# Fitting an Antibody to a Lasso Peptide Chaperone

The target's only tryptophan sits on a strand at the edge of the binding site, beside helices that mix leucines with charged side chains. The protein is a PqqD family chaperone of lasso peptide biosynthesis from Pseudonocardiaceae, possibly just one domain of it. Our binder is an antibody Fv. Every structure and outcome here comes from prediction, with nothing measured.

The target: MSLELRNHVTTADADDGVALLDEISGQYWQLNGSGAQVLRLMLDGATQQDAVDLLTSRYRVTRERADEDVTLLIASLQEAGLAQ

The starting antibody: VH: EVQLQESGPSLVKPSQTLSLTCSVTGDSDDFALVSWIRKFPGNKLEYMGYILSFGYTYYHPSLKSRISITRDTSKNQYYLQLNSVTTEDTATYYCARDLEEYWGQGTSVTVSS VL: DIVLTQSPATLSVTPGDSVSLSCRASQSISNKVHWYQQKSHESPRLLIKYASELSSGIPSRFSGSGSGTDFTLSINSVETEDFGMYFCQQVYKLPFTFGGGTKLEIK

Backbone model:
């Protein structure tokens, strides 16, 4: 399943992270370096499995924990109306 | 073993801000999901929100206008701030980790004049 | 929000009895249910994750089953240390929600 941001969401690079702006609500979110890597990878068409593989290769994290975190990131973005 | 402990005031007056700290000790972890959950009198549990390892915060919609969850990774501490409290915010507050495999001891907070 | 209904509200048993506690969801939540035990003056303890996976360190007399809307926590041969409150939680859709609890008490 691919990740797609809604049309009213803008992203901007900040240091090694990324900021998300909902242009309708004016609300703003910040992701750190690991979150930015996952977001960019999945917006470029990668699967959740690919994101988990990236995290387990670059960080001290179990596959189960990485999968849970990626799942919650996607669910949170969808719940906030930032992604579909 | 991962251990969590909540700290903060046990009594807060209505309209004030409740501020709690969750101190985490034990394993070093590159990825930690920390949640705040409260238990009301009468055994009702409410999932208040979380902060992901990625820095993204989620808040329960009913609390969104007055809640803040933050962290200081250098201290391995997580913070809950709840503004404009009422007596209905009287509860035991817990921090928990990893979809709630680890729980703190809980801290009882009474909101009263 | 997804409502979890636990039944019965109170269950009175003698040590050695086998029991089943029910959690019913207001919509299908796949297997995305966790079960917790909470004894007086203690924090909740994770027993079962994802409907049927026994958490580390939990005695094998505990088991979970179900999928969709109907979930069961079973305790085979209740011991005196098992008395307390039991809660289910759905982790399928935000906001995550808890059931109202079942009190397991000595008869």
């Amino acid at each position: 399943m691919s990740l797609e941001l809604r049309n009213h969401v803008t992203t901007a690079d900040a240091d090694d992270g990324v900021a998300l702006l909902d242009e309708i609500s004016g609300q703003y979110w910040q992701l750190n370096g690991s979150g930015a890597q996952v977001l960019r990878l999945m917006l470029d068409g990668a699967t959740q499995q690919d994101a988990v593989d990236l995290l387990t290769s670059r960080y001290r994290v179990t596959r189960e924990r990485a999968d849970e975190d990626v799942t919650l990131l996607i669910a949170s973005l969808q719940e906030a109306g930032l992604a579909q | 073993e991962v251990q969590l402990q909540e700290s903060g005031p046990s009594l807060v007056k209505p309209s004030q801000t409740l501020s709690l700290t969750c101190s985490v000790t034990g394993d070093s972890d590159d990825f930690a999901l920390v949640s705040w959950i409260r238990k009301f009198p009468g055994n009702k549990l409410e999932y208040m929100g979380y902060i992901l390892s990625f820095g993204y915060t989620y808040y329960h919609p009913s609390l969104k206008s007055r809640i803040s969850i933050t962290r200081d990774t250098s201290k391995n501490q997580y913070y809950l701030q709840l503004n404009s409290v009422t007596t209905e915010d009287t509860a035991t507050y817990y921090c928990a980790r990893d979809l709630e495999e680890y729980w703190g001891q809980g801290t009882s907070v009474t909101v009263s004049s | 929000d997804i409502v979890l209904t636990q039944s019965p509200a109170t269950l009175s048993v003698t040590p050695g009895d086998s029991v089943s506690l029910s959690c019913r969801a207001s919509q299908s939540i796949s297997n995305k249910v966790h079960w917790y035990q909470q004894k007086s003056h203690e924090s909740p303890r994770l027993l079962i994750k994802y409907a049927s996976e026994l958490s580390s360190g939990i005695p094998s007399r505990f088991s979970g089953s179900g999928s969709g809307t109907d979930f069961t926590l079973s305790i085979n041969s209740v011991e005196t240390e098992d008395f307390g409150m039991y809660f289910c939680q759905q982790v399928y859709k935000l906001p995550f929600t808890f059931g109202g609890g079942t009190k397991l008490e000595i008869k």

H: and L: mark the antibody's heavy and light chains, and unprefixed residues belong to the target. Numbering runs sequentially along each chain. Each mutant is built on, and compared with, the best design so far.

## The helical face around L72

In the starting design, H:L33 in CDR-H1 rests on L72, H:G55 in CDR-H2 grazes Q30 and N32, and L:L94 in CDR-L3 lies against A75 and E79. Would H:L33->Y, H:G55->F and L:L94->R tighten or loosen the predicted grip? Loosen it, greatly. No reliable pose emerges, perhaps because three larger side chains crowd the interface.

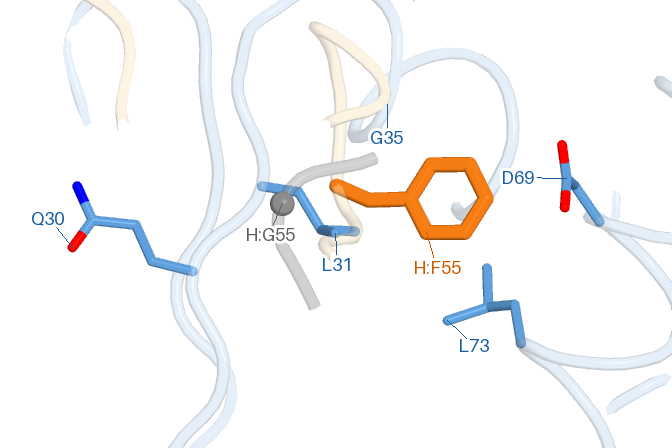
H:G55->F near Q30, L31 and L73, with the old side chain in gray, the new in orange and target residues in blue. Dashes in these pictures mark polar contacts in a single prediction; only those that persist from model to model count as bonds in the text.

H:D30 hydrogen-bonds to the R60 backbone, H:L52 covers L72 and L73, and H:D98 in CDR-H3 forms a salt bridge with R65. Are H:D30->E, H:L52->F and H:D98->H predicted to make the binder stickier? No, far less sticky. The pose is uncertain, but histidine would probably forfeit the salt bridge, and phenylalanine may fit poorly against the leucines.

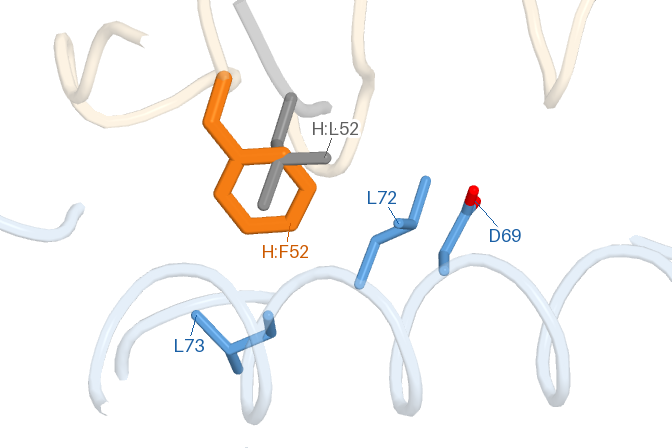
H:L52->F beside D69, L72 and L73.

## The pocket between the helices

H:F54 sits among S34, G35, V38, L55, D69, V70 and L73, its backbone bonded to that of N32. H:D29 brushes R60, which H:D30 binds. With H:D29->E, H:D30->P and H:F54->S, do we expect a stronger binder or a weaker one? A much weaker one, with no convincing pose. Serine would leave that largely nonpolar pocket almost empty.

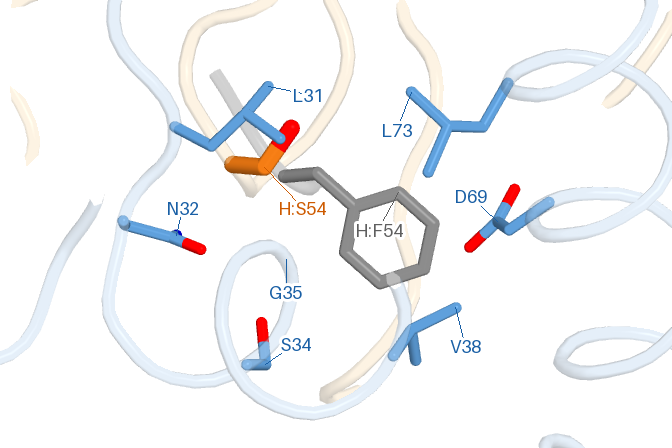
H:F54->S overlaid near N32, G35, V38 and L73.

H:F31 leans on L55, Y59 and V61, while H:L52 covers the leucine pair and H:F54 fills the pocket. Does a mutant with H:F31->L, H:L52->M and H:F54->Y hold on more tightly in the model? Seemingly not; its grip loosens. The leucine loses Y59, although the methionine keeps L72 and L73. The tyrosine hydrogen-bonds to D69 but no longer reaches V38, L55 or V70, suggesting that its hydroxyl keeps the ring from settling deeply.

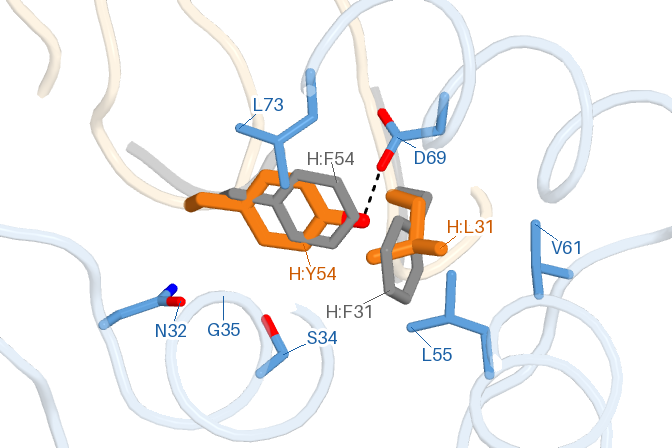
H:F54->Y and H:F31->L among G35, L55, V61, D69 and L73.

Near the pocket's H:F54, H:S53 hydrogen-bonds to N32 and D69, and H:Y50 touches L72 and bonds to S76. Are H:Y50->F, H:S53->G and H:F54->D likely to hurt the predicted interaction? Yes, severely, and the pose becomes unreliable. Two bonding hydroxyls disappear, and burying an aspartate beside D69 would probably be costly.

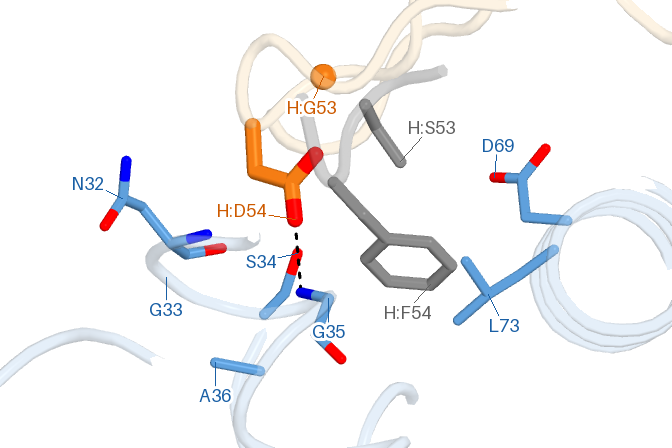
H:F54->D and H:S53->G near N32, G35, D69 and L73.

H:Y56 lies across W29, L31, L73, S76 and L77, bonding to W29 and the S76 backbone. H:F31 meets L55, Y59 and V61, and H:L52 the leucine pair. Is predicted binding impaired by H:F31->Y, H:L52->D and H:Y56->K? Yes, badly. Without a dependable pose we can only infer why: two charges now face mostly greasy surfaces.

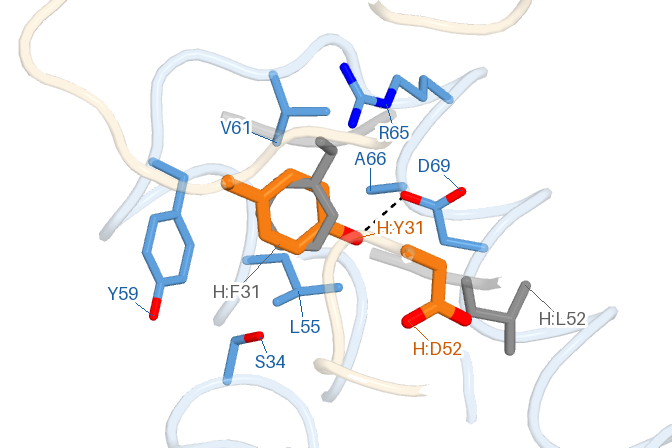
H:F31->Y and H:L52->D near L55, Y59, V61 and D69.

L:Y50 in CDR-L2 hydrogen-bonds to E68, while H:F31 covers the Y59 patch and H:F54 the pocket. Would H:F31->T, H:F54->T and L:Y50->N tighten or loosen the modelled grip? Loosen it sharply, leaving no clear pose. Small polar residues probably cannot replace the surface that three rings bury.

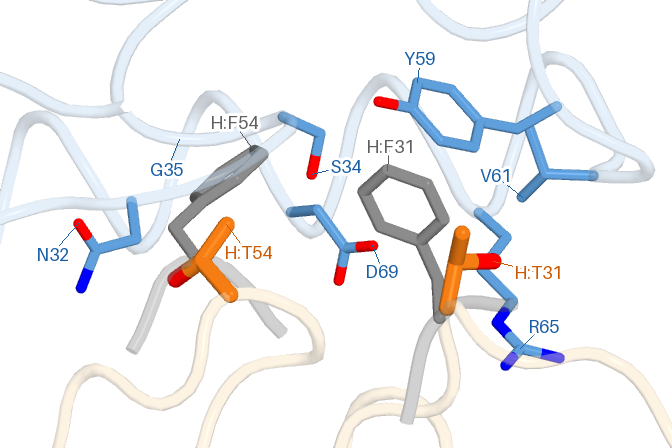
H:F54->T and H:F31->T near G35, Y59, V61 and D69.

Recall that H:D30 binds R60, H:S53 binds N32 and D69, and H:Y56 lies on W29. Should we expect H:D30->Y, H:S53->L and H:Y56->F to make the binder stickier? No, much less sticky, and its placement is doubtful. One candidate cause is leucine at H:53, which adds bulk at the pocket's rim and has no hydroxyl for D69.

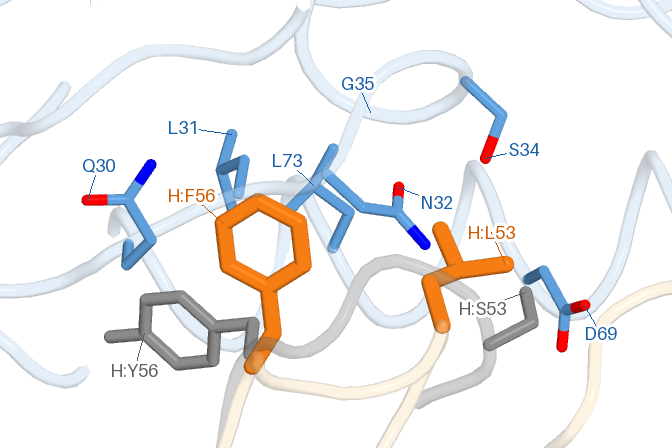
H:Y56->F and H:S53->L overlaid near L31, N32, D69 and L73.

## CDR-H1 and the charged rim

H:F31 touches L55, Y59 and V61, H:A32 just reaches R65, and H:L33 touches only L72. Do H:F31->Y, H:A32->G and H:L33->P give a stronger predicted binder or a weaker one? A stronger one, and all three swaps are carried forward.

H:Y31 now lies against Y59, R60 and V61, with backbone bonds to R60 and R65. H:P33 spans R65, E68, D69 and L72, and H:D27 gains a salt bridge to R65, though CDR-H2 loses its backbone bonds to N32. Flexible glycine beside rigid proline may reshape the loop to follow the helix, but we cannot credit any one swap.

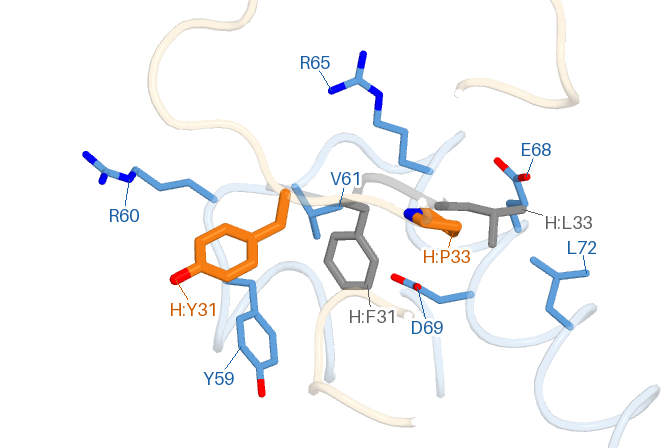
H:F31->Y and H:L33->P overlaid near Y59, R60, R65, D69 and L72.

H:P33 now lies along the helix, H:R97 sits against the like-charged R65, and L:L94 touches A75, S76 and E79. Does a mutant with H:P33->D, H:R97->N and L:L94->I hold on more tightly in the model? Seemingly not; it holds far more loosely. The aspartate lands near D69, the asparagine hardly reaches R65, and the isoleucine keeps only E79. Any relief from removing the arginine is probably outweighed by lost packing and acid facing acid.

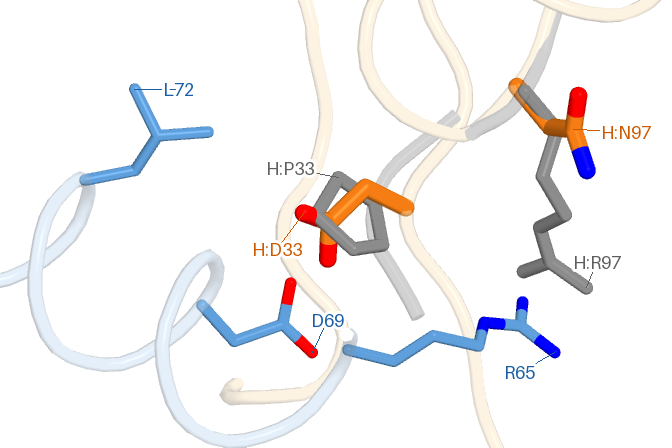
H:P33->D and H:R97->N overlaid near R65, D69 and L72.

## The W29 patch

H:Y56 covers W29, L31 and L73 and bonds to S76. H:Y31 grips the loop from Y59 to V61, which H:D30 merely skims. Are H:D30->T, H:Y31->D and H:Y56->M likely to hurt the predicted interaction? Yes, they hurt it. Methionine still covers the patch and adds L77, but H:T30 and H:D31 hardly engage the target, and the H:D27 salt bridge goes. The damage seems to lie in CDR-H1.

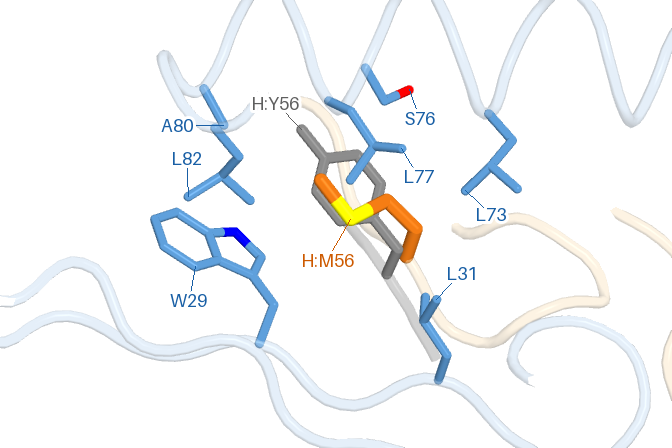
H:Y56->M overlaid against W29, L31, L73 and L77.

H:Y56 occupies the W29 patch, H:Y58 rests on E79, and H:D98 pairs with R65. Is predicted binding impaired by H:Y56->W, H:Y58->A and H:D98->E? Yes, impaired. Tryptophan extends to L77 and L82, but alanine gives up E79 and glutamate makes no lasting contact. The wider ring apparently cannot repay those losses.

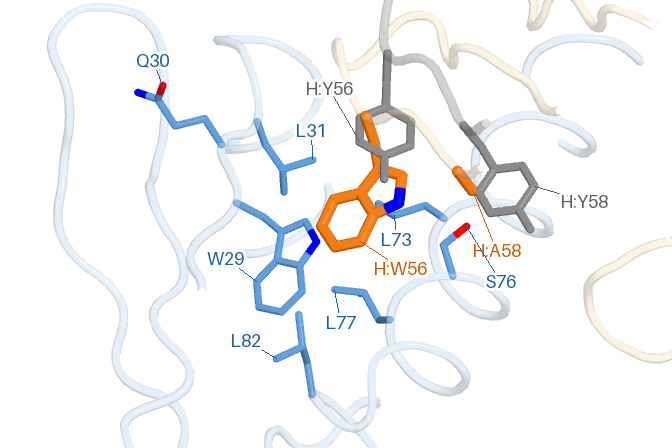
H:Y56->W and H:Y58->A near W29, L31, S76, L77 and L82.

H:D29 grazes R60, H:Y56 bonds to S76 from its patch, and H:L99 touches E68 and bonds to it through the backbone. Would H:D29->I, H:Y56->F and H:L99->S tighten or loosen the predicted grip? Tighten it, so this becomes the best design so far.

H:F56 keeps the patch and adds L77, while H:Y50 takes over the bond to S76. H:S99 retains the backbone bond to E68, H:I29 makes no stable contact, and H:G32 gains a backbone bond to D69. The hydroxyl at H:56 looks dispensable here, so the earlier setback with H:Y56->F may have come from its companion swaps.

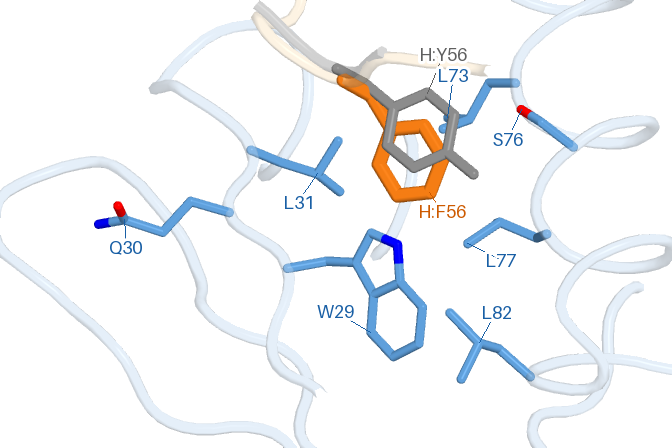
H:Y56->F overlaid against W29, L31, L73, S76 and L77.

## The leucine pair and the edges of the site

H:L52 still covers L72 and L73, H:D27 pairs with R65, and H:R97 sits near that same arginine. Are H:D27->E, H:L52->H and H:R97->E predicted to make the binder stickier? No, far less sticky. Neither glutamate engages the target, and histidine bonds to the D69 backbone but loses L73. Broken packing and a lost salt bridge are plausible causes.

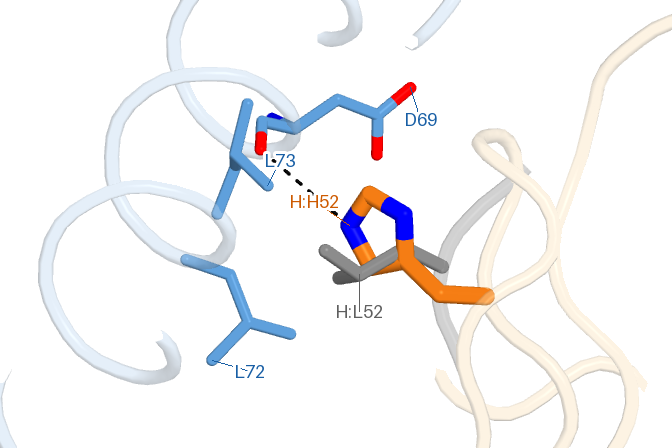
H:L52->H beside D69, L72 and L73.

H:G32 bonds to D69, L:L94 touches A75, S76 and E79, and L:F96 rests on L72. With H:G32->Y, L:L94->A and L:F96->L, do we expect a stronger binder or a weaker one? A far weaker one. L:A94 keeps only E79, and L:L96 falls away from the target. H:Y32 meets R65 but may displace its loop, since H:P33 loses E68 and D69 and H:D27 its salt bridge.

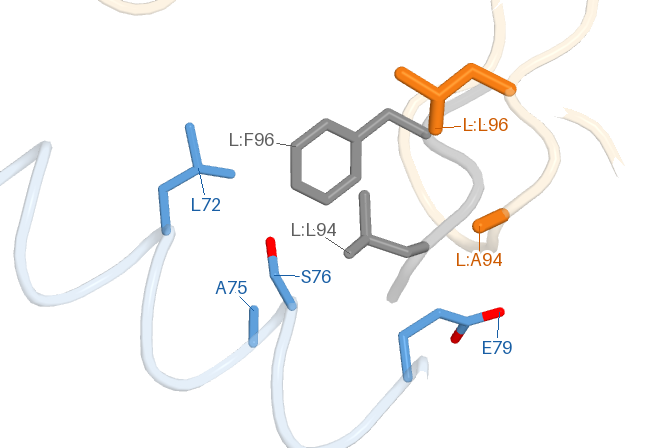
L:L94->A and L:F96->L near L72, A75, S76 and E79.

H:S28 brushes R65, while L:V33 and L:K93 have no regular target contacts. Does a mutant with H:S28->P, L:V33->L and L:K93->N hold on more tightly in the model? Seemingly not; its grip stays similar, and the swaps are not kept. CDR-H1 gains backbone bonds to R60 and R65 but loses one to D69, perhaps an even trade. The light-chain swaps remain out of contact.

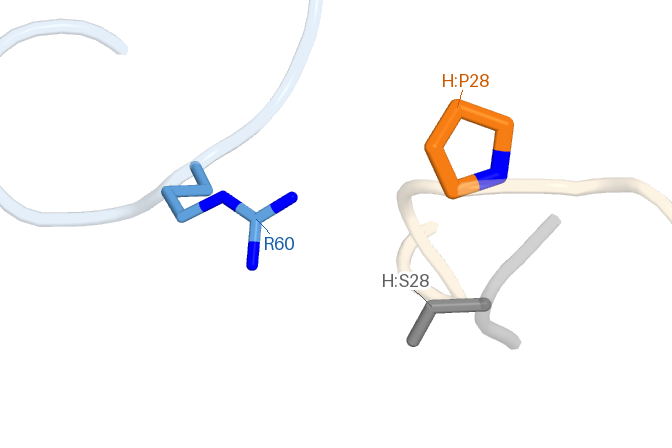
H:S28->P overlaid beside R60.

H:F56 covers the W29 patch, H:E100 lies near the like-charged E68, and L:S55 stays clear of the target. Are H:F56->L, H:E100->L and L:S55->V likely to hurt the predicted interaction? No, it probably stays about the same, and we keep the best design so far. H:L56 touches only W29 and L31, and the other two new residues make no contact. Relief of repulsion from E68 may offset the reduced packing.

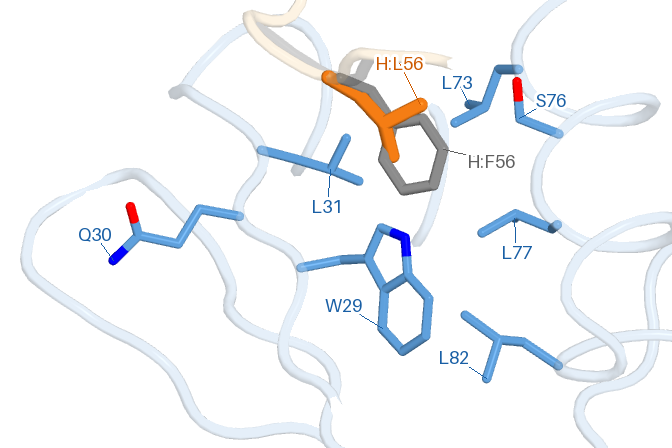
H:F56->L near W29, L31, L73 and L77.

## What this target wants

The best design overall carries H:D29->I, H:F31->Y, H:A32->G, H:L33->P, H:Y56->F and H:L99->S. It is predicted to bind far better than the start, with a confidently modelled interface.

Its sequence: VH: EVQLQESGPSLVKPSQTLSLTCSVTGDSIDYGPVSWIRKFPGNKLEYMGYILSFGFTYYHPSLKSRISITRDTSKNQYYLQLNSVTTEDTATYYCARDSEEYWGQGTSVTVSS VL: DIVLTQSPATLSVTPGDSVSLSCRASQSISNKVHWYQQKSHESPRLLIKYASELSSGIPSRFSGSGSGTDFTLSINSVETEDFGMYFCQQVYKLPFTFGGGTKLEIK

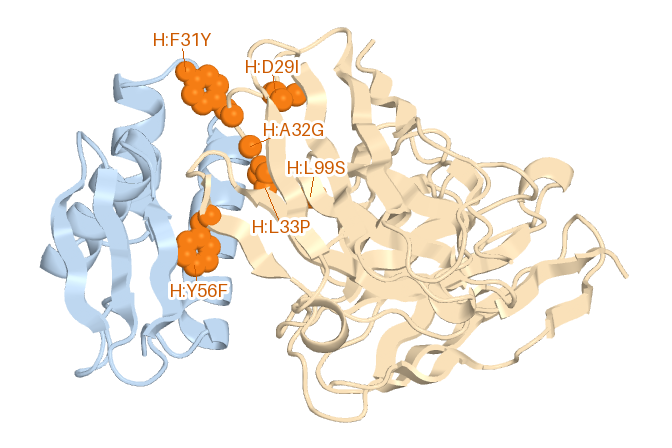
The final complex, with the target in pale blue, the binder in pale orange and side chains changed from the start as orange spheres.

Because swaps always came in groups, preferences at single positions remain inferences. The predictions favor a hydrophobic core from CDR-H2: phenylalanine at H:54 in the pocket, leucine at H:52 over L72 and L73, and a nonpolar side chain at H:56 against W29 and L31, with phenylalanine in the best design. Hydroxyls at H:S53 and H:Y50 answer D69 and S76.

Around that core, they favor H:Y31 on the Y59 loop, compact H:G32 and H:P33 along the helix, and aspartates at H:27 and H:98 for R65. H:Y58, L:L94 and L:F96 cover the stretch from L72 to E79.

They disfavor polar replacements at H:52 or H:54, new acids near D69, bulk at H:32 or H:53, and shrinking L:L94 and L:F96 together. Even lengthening the aspartates to glutamates looks unwise, since each of those mutants loses the corresponding salt bridge to R65.